# A nanobody on a mycobacterial amidase

The surface our nanobody covers is a patch of loops and a short stretch of strand on an amidase from Mycobacterium sp. 852002-40037_SCH5390672. Every structure and binding outcome we discuss comes from computation, and none from measurement.

Here is the target: MLRKQPAAVLAVSVLLLAACSQSRPVATTAAPTTAMSTAPAAPVHGNQVAIDGFAFEPASVTVAAGTTVTWTNRDEEPHTVAASDGSFHSPGMGTGATFAHTFSTAGTFDYVCSIHPMMRGTVVVTG

And here is the starting binder: QVQLVESGGGLVQPGGSLRLSCAASGFISRISYMAWFRQAPGKEREGVSWLGLRTGRTTYVDSVKDRFTISRHNANNTVYLQMNMLKPEDTAIYYCAAFDFTSGSPFFDFTMYWGQGTQVTVSS

Folding the sequences together gives this model.
């Protein structure tokens, strides 16, 4: 039974061509599909802060100068993002609202929710 | 405008109880969120408890949870703070606060109104 494979050298030749060429679209620059394959990996998580359960999560984030940090309120209660030094202050943020601020200068920026001041967070900006 | 008047403060021994009241008057139709804050001598004012007037939802800082209860009287826009198991560290001026949220969008401006405060002193 195992010897029923004819020595079809011709078949081997065809297989060689197929094996070398086709499964390697080596030439098929099928652009990886679409946005998912060409899109950057998910946004950098270190620049996103959730407001959830009356807390900023993460409570401390470290970013390079020039980074935009984005806050998203996931609570049903209203919140704000208010820098302790007064350098930025969001409006009132209802559920699903986002606030963004770009940090141009290295430093440490403490902030609170001005409605619930026990909610504290920090952005550390590296130069 | 909105006026807030606190009452019910006083001197109490540790382990005692007090009930604070905050009566709201004036243009109160847009007030949807009320709170108690406190300020101990030499410290910054801090939040204590919050009440959503439409939802009935309550929030407390951890240091007062299970000892303090915020509530309201539906008929006259009075908010209460029942304070049980009082400790010396609860000694402060207690302020009522009301929040005027002026927009229905995900973003809104707001104004905070404050009462004059009522003194609570817990001494052994």
């Amino acid at each position: 039974m195992l010897r029923k494979q004819p020595a079809a050298v011709l078949a081997v030749s065809v297989l060689l061509l197929a094996a070398c060429s086709q499964s390697r679209p080596v030439a098929t620059t099928a652009a990886p599909t679409t946005a998912m394959s060409t899109a950057p990996a998910a946004p950098v998580h270190g620049n996103q802060v959730a407001i959830d359960g009356f807390a900023f999560e993460p409570a401390s984030v470290t970013v390079a100068a020039g980074t935009t940090v984005t806050w998203t309120n996931r609570d049903e209660e209203p919140h704000t993002v208010a820098a302790s030094d007064g350098s930025f202050h969001s409006p009132g943020m209802g559920t699903g609202a986002t606030f963004a601020h770009t940090f141009s200068t290295a430093g440490t920026f403490d902030y609170v929710c001005s409605i619930h001041p026990m909610m504290r967070g920090t952005v550390v900006v590296t130069g | 405008q909105v006026q807030l008047v606190e009452s019910g403060g006083g001197l109490v021994q540790p382990g005692g109880s007090l009930r604070l009241s905050c009566a709201a008057s004036g243009f109160i139709s847009r007030i949807s969120y009320m709170a108690w804050f406190r300020q101990a001598p030499g410290k910054e004012r801090e939040g204590v408890s919050w009440l959503g007037l439409r939802t009935g939802r309550t929030t407390y800082v951890d240091s007062v949870k299970d000892r303090f209860t915020i509530s309201r009287h539906n008929a006259n826009n009075t908010v209460y703070l029942q304070m049980n198991m009082l400790k010396p560290e609860d000694t402060a001026i207690y302020y009522c606060a009301a929040f005027d949220f002026t927009s229905g969008s995900p973003f809104f401006d707001f104004t905070m109104y404050w009462g004059q405060g009522t003194q609570v002193t817990v001494s052994s």

Numbering runs sequentially along each chain, without an antibody scheme. Each design modifies the best so far, the incumbent, and is compared with it. Replacements are always in the binder, and the residues they contact are the target's.

## CDR1 and the neighbouring loops

Here's the takeaway for Tyr33Arg: predicted binding deteriorates sharply. In CDR1, Tyr33 rests on the target's Ile115 and His116 and hydrogen-bonds to the histidine. Arginine yields no reliable pose, perhaps because a charge suits this largely nonpolar spot poorly.

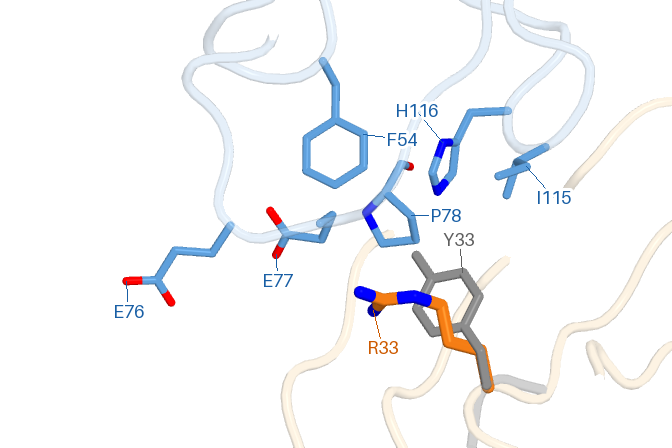
Tyr33Arg overlaid on the earlier pose near Ile115 and His116, with the old side chain gray, the new orange and target residues blue. Each close-up shows one of several predicted models, with close polar atoms joined by dashes; the discussion ignores those that don't recur across predictions.

Owing to Tyr33Pro and Phe107Tyr, the modelled complex weakens. Proline keeps Ile115 but gives up His116. In CDR3, Tyr107 trades contact with the target's Pro91 for hydrogen bonds to Thr98, which apparently cannot offset the losses.

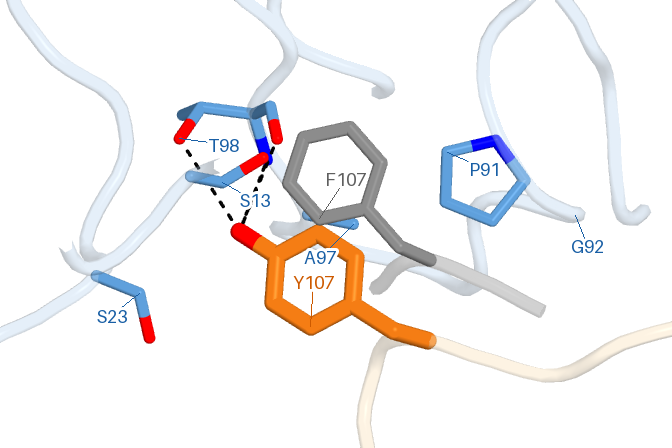
Phe107Tyr beside the target's Pro91, Ala97 and Thr98.

With Thr59Ile and Phe107Gln, the binder is predicted to bind about as avidly as before. Isoleucine in CDR2 lies against the target's Phe54, as threonine does. Gln107 keeps Pro91 and exchanges packing on Ala97 and Thr98 for a hydrogen bond to the Thr98 backbone, possibly an even trade.

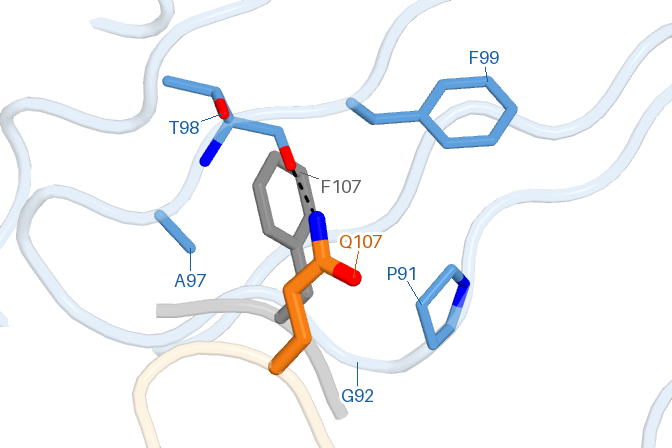
Phe107Gln with the target's Pro91, Ala97 and Thr98.

The Pro106Gly and Phe108Tyr variant roughly keeps its predicted affinity. The pose shifts as these CDR3 positions lose Ala97, Pro78 and Met93. Yet their backbone hydrogen bonds to the target's Gly94 and Gly92 survive, which may explain the tolerance.

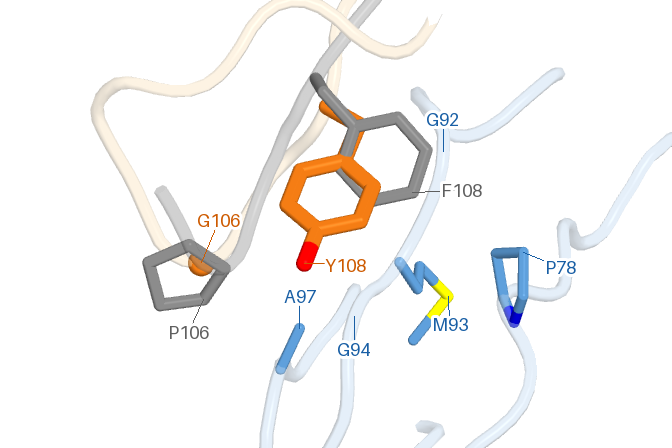
Pro106Gly and Phe108Tyr along the target's Gly92, Met93 and Gly94.

With Tyr33Arg and Trp50Ser, the binder appears in the model to bind far less tightly. No dependable pose emerges. Serine removes the CDR2 ring that covers His116 and Met118, but Arg33 alone is just as disruptive, so we cannot judge serine separately.

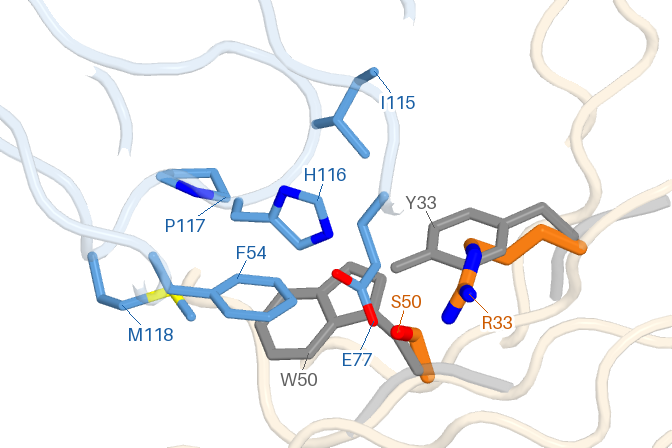
Tyr33Arg and Trp50Ser overlaid on the earlier pose, near the target's Ile115, His116 and Met118.

Here's the takeaway for Tyr33Ile with Pro106Leu: predicted binding improves. Ile33 leaves Ile115 and His116 for the target's Pro78, while Leu106 preserves the Gly94 backbone bond and Ala97 contact. The binder's Trp50 also reaches Pro117. Better nonpolar fit is plausible, though neither replacement can claim the credit alone. This pair becomes the incumbent.

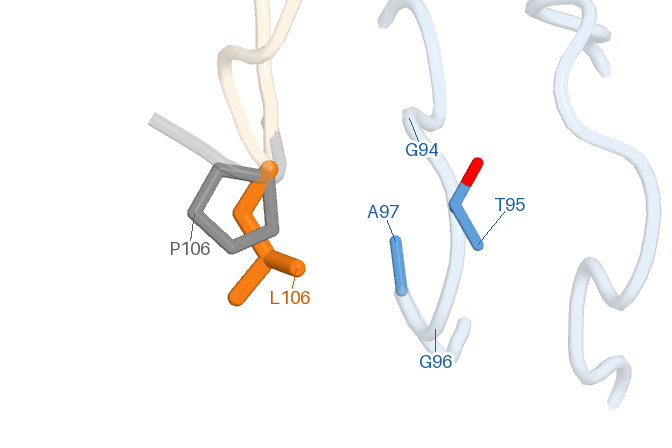
Pro106Leu beside the target's Gly94 and Ala97.

## The aromatic residues of CDR3

Owing to Phe99Tyr and Phe108Tyr, the complex is predicted to weaken. Position 99 stays on the target's Ile115, while Tyr108 swaps packing on Gly92 and Met93 for Gly94. The binder also loses contacts with Pro117 and Thr80, so the added hydroxyls may unsettle nearby packing.

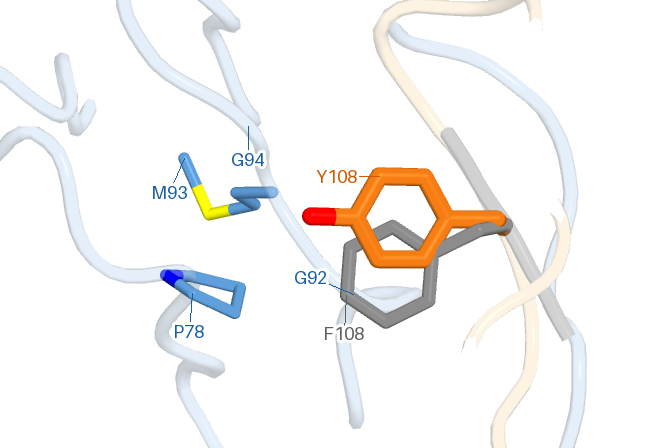
Phe108Tyr among the target's Pro78, Gly92, Met93 and Gly94.

With Phe108Asn and Phe110Ala, the binder may well bind much less avidly, the model says. The original rings cover the target's Pro78, Gly92, Met93, Thr80 and Ile115; their small successors only graze the surface. The pose moves and both backbone bonds to the glycines disappear, suggesting that this bulk seats the loop.

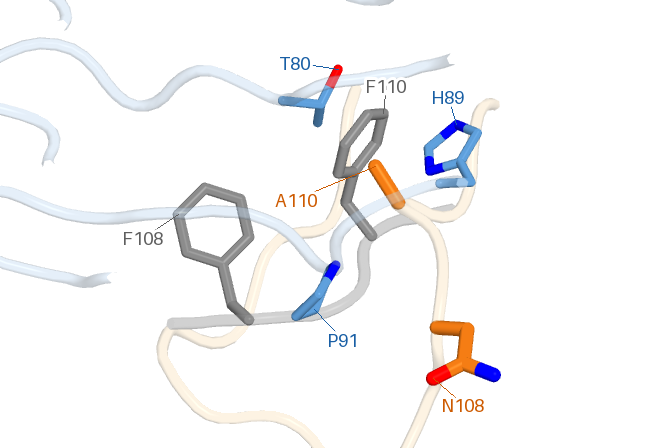
Phe108Asn and Phe110Ala near the target's Thr80, His89 and Pro91.

The Ile33Pro and Phe107Ser variant loses predicted affinity. Proline contacts Ile115 instead of Pro78. Serine, probably too short to span Pro91, Ala97 and Thr98, merely brushes the target, and in the shifted pose the binder's Phe108 loses Pro78 and Met93.

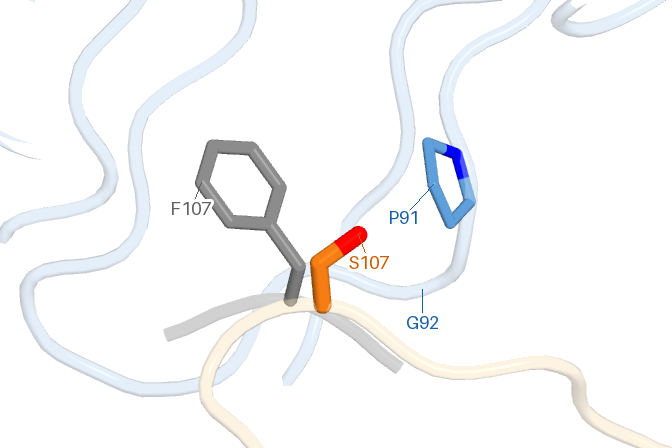
Phe107Ser near the target's Pro91 and Gly92.

With Ile33Val and Phe99Leu, the modelled binder appears to bind far less tightly. Both smaller side chains keep their partners, the target's Pro78 and Ile115 respectively, so the contacts do not explain the drop.

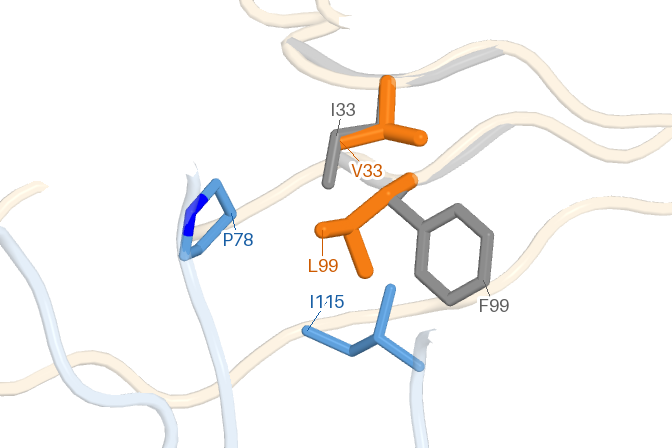
Ile33Val and Phe99Leu against the target's Pro78 and Ile115.

## CDR2 and the CDR3 backbone

Here's the takeaway for Trp50Ile: computed binding deteriorates greatly. Isoleucine still touches the target's His116 and Met118, but loses Pro117 and the hydrogen bond to the Ile115 backbone. Tryptophan's broad ring and its NH donor both seem to matter.

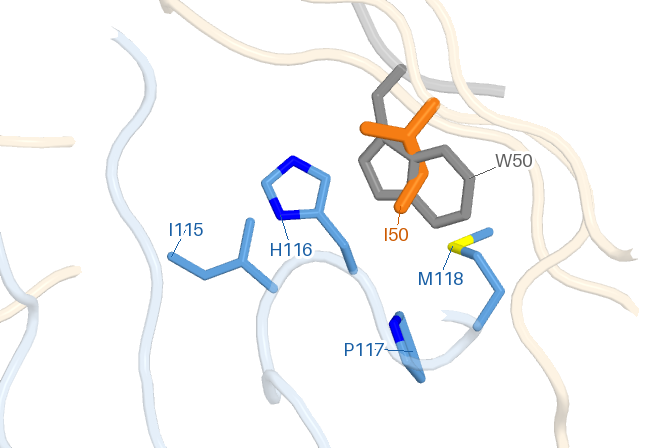
Trp50Ile beside the target's Ile115, His116, Pro117 and Met118.

Owing to Ile33Val and Thr59Asp, the predicted complex weakens severely, and no trustworthy pose remains. Thr59 sits against the target's Phe54 and Met118, where a carboxylate would probably be costly to bury. However, Val33 has now appeared in two large setbacks and may share the blame.

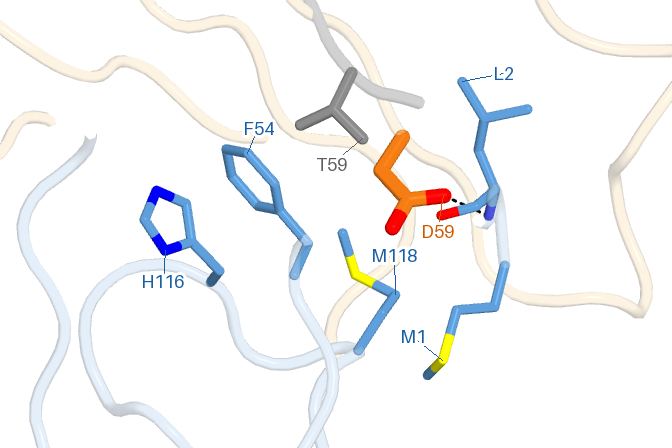
Thr59Asp near the target's Phe54, His116 and Met118.

With Ser105Arg and Phe108Leu, the binder is expected to bind less avidly. In CDR3, Ser105 only skims the target's Gly94, and arginine finds no stable partner. Leucine retains Pro78 and the Gly92 bond but loses Met93, perhaps through its smaller reach.

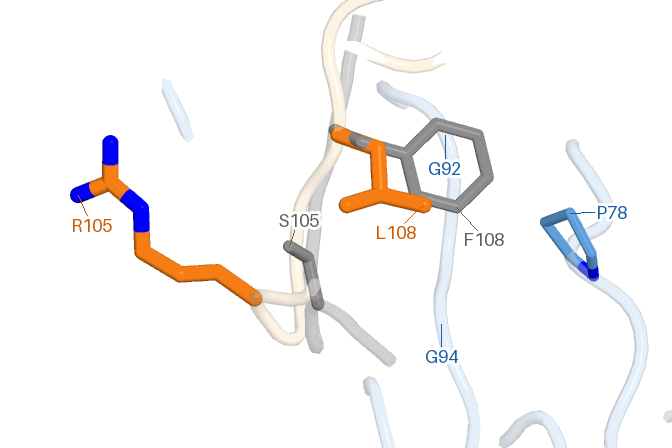
Ser105Arg and Phe108Leu with the target's Pro78, Gly92 and Gly94.

The Ser105His and Phe108Lys variant also loses computed affinity. Histidine makes only glancing contacts, and lysine abandons phenylalanine's site to brush the target's Pro91. Both backbone bonds to the glycines vanish, consistent with a charge fitting badly here.

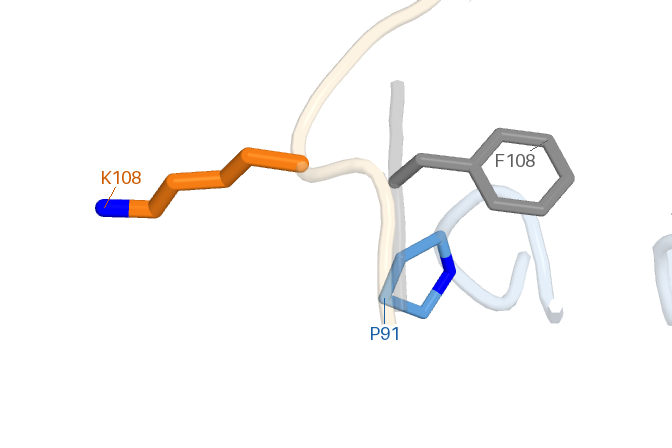
Phe108Lys near the target's Pro91.

With Trp50Met and Ser105His, the binder appears, by prediction, to bind much less tightly. Histidine, like serine, hardly meets Gly94. Methionine keeps all three of tryptophan's packing partners but cannot donate the hydrogen bond to the target's Ile115. Isoleucine lacks it too, which points to that bond's importance.

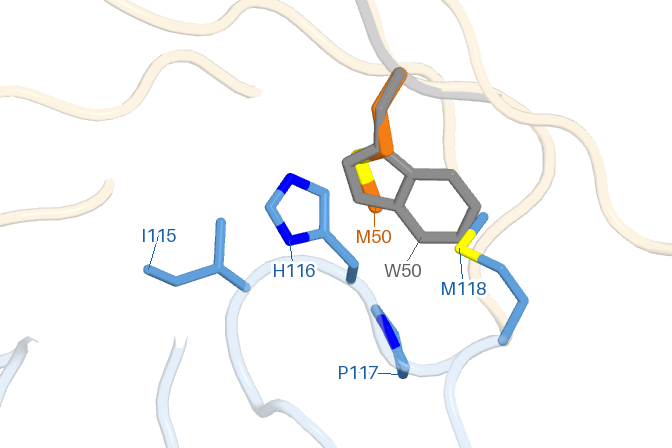
Trp50Met against the target's Ile115, His116, Pro117 and Met118.

## The flanks of CDR3

Here's the takeaway for Asp100Glu: predicted binding improves, and we have a new incumbent. Neither acid holds a steady target contact. Elsewhere, the binder's Thr55 gains contact with Glu77, while Arg57 loses its salt bridge there and Phe107 loses Thr98. These changes offer no clear explanation.

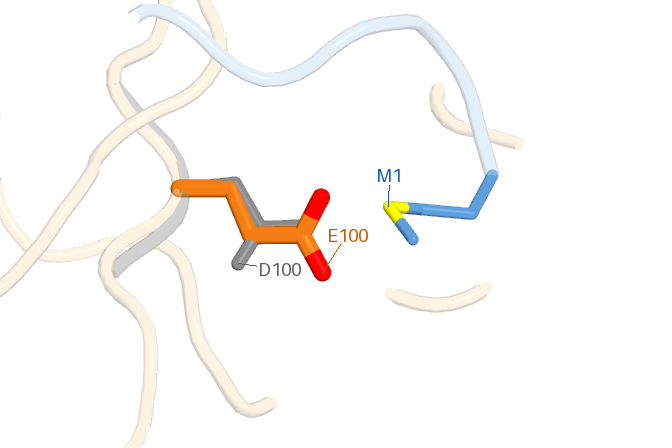
Asp100Glu, shown with the target's Met1.

Owing to Phe99Tyr and Phe107Tyr, the modelled complex strengthens. Both rings keep their packing and add hydrogen bonds to the target's backbone, Tyr99 at Ile115 and Tyr107 at Thr98. The binder's Arg54 and Arg57 also engage Glu76. Each tyrosine has appeared earlier in a less favored pair, so context seems to matter. Both carry forward.

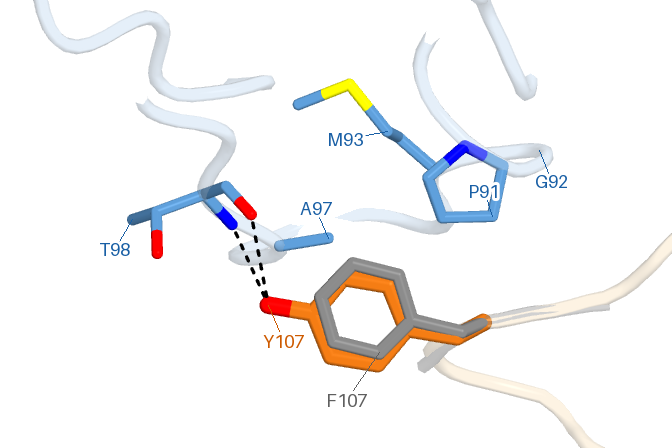
Phe107Tyr beside the target's Pro91, Ala97 and Thr98.

With Thr111Ser, the binder is predicted to bind about as avidly as before. This CDR3 threonine has no lasting target contact. In a shifted pose, serine touches the target's Lys4 and the binder's Glu100 forms a salt bridge with it, without evident benefit. The incumbent stands.

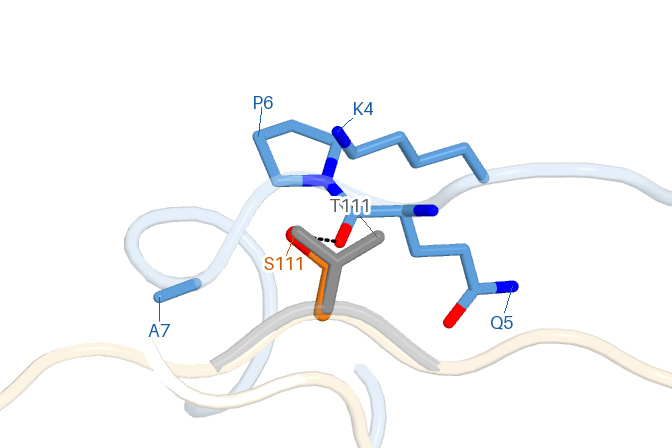
Thr111Ser near the target's Lys4 and Gln5.

## The whole interface

The best design carries Tyr33Ile, Phe99Tyr, Asp100Glu, Pro106Leu and Phe107Tyr. Its predicted binding is far better than at the start, and its interface is modelled with confidence.

Its sequence is: QVQLVESGGGLVQPGGSLRLSCAASGFISRISIMAWFRQAPGKEREGVSWLGLRTGRTTYVDSVKDRFTISRHNANNTVYLQMNMLKPEDTAIYYCAAYEFTSGSLYFDFTMYWGQGTQVTVSS

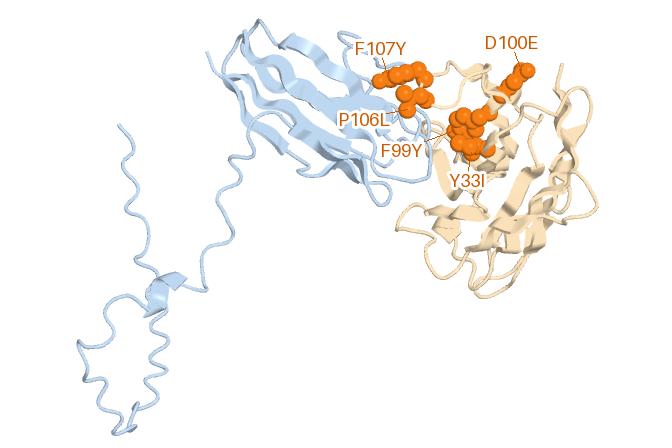
The final complex, with the target pale blue, the binder pale orange and side chains changed from the start as orange spheres.

So what does this target want? Along its Ile115 to Met118 loop, the predictions favor rings that both pack and donate a hydrogen bond: the binder's Trp50, and Tyr99 when accompanied by Tyr107. Around the target's Pro78 and Pro91 to Thr98, they favor bulky CDR3 side chains, namely Leu106, Tyr107, Phe108 and Phe110, with backbone bonds to Gly92 and Gly94. In CDR2, uncharged Thr59 suits the target's Phe54, and arginines complement the acidic Asp75 to Glu77 stretch. Isoleucine at binder position 33 and glutamate at 100 are favored for less certain reasons.

The predictions argue against replacing Trp50 or putting arginine at 33. Less firmly, since these replacements come in pairs, they discourage valine or proline at 33, charge at 59 or 108, and shrinking the CDR3 rings to small side chains.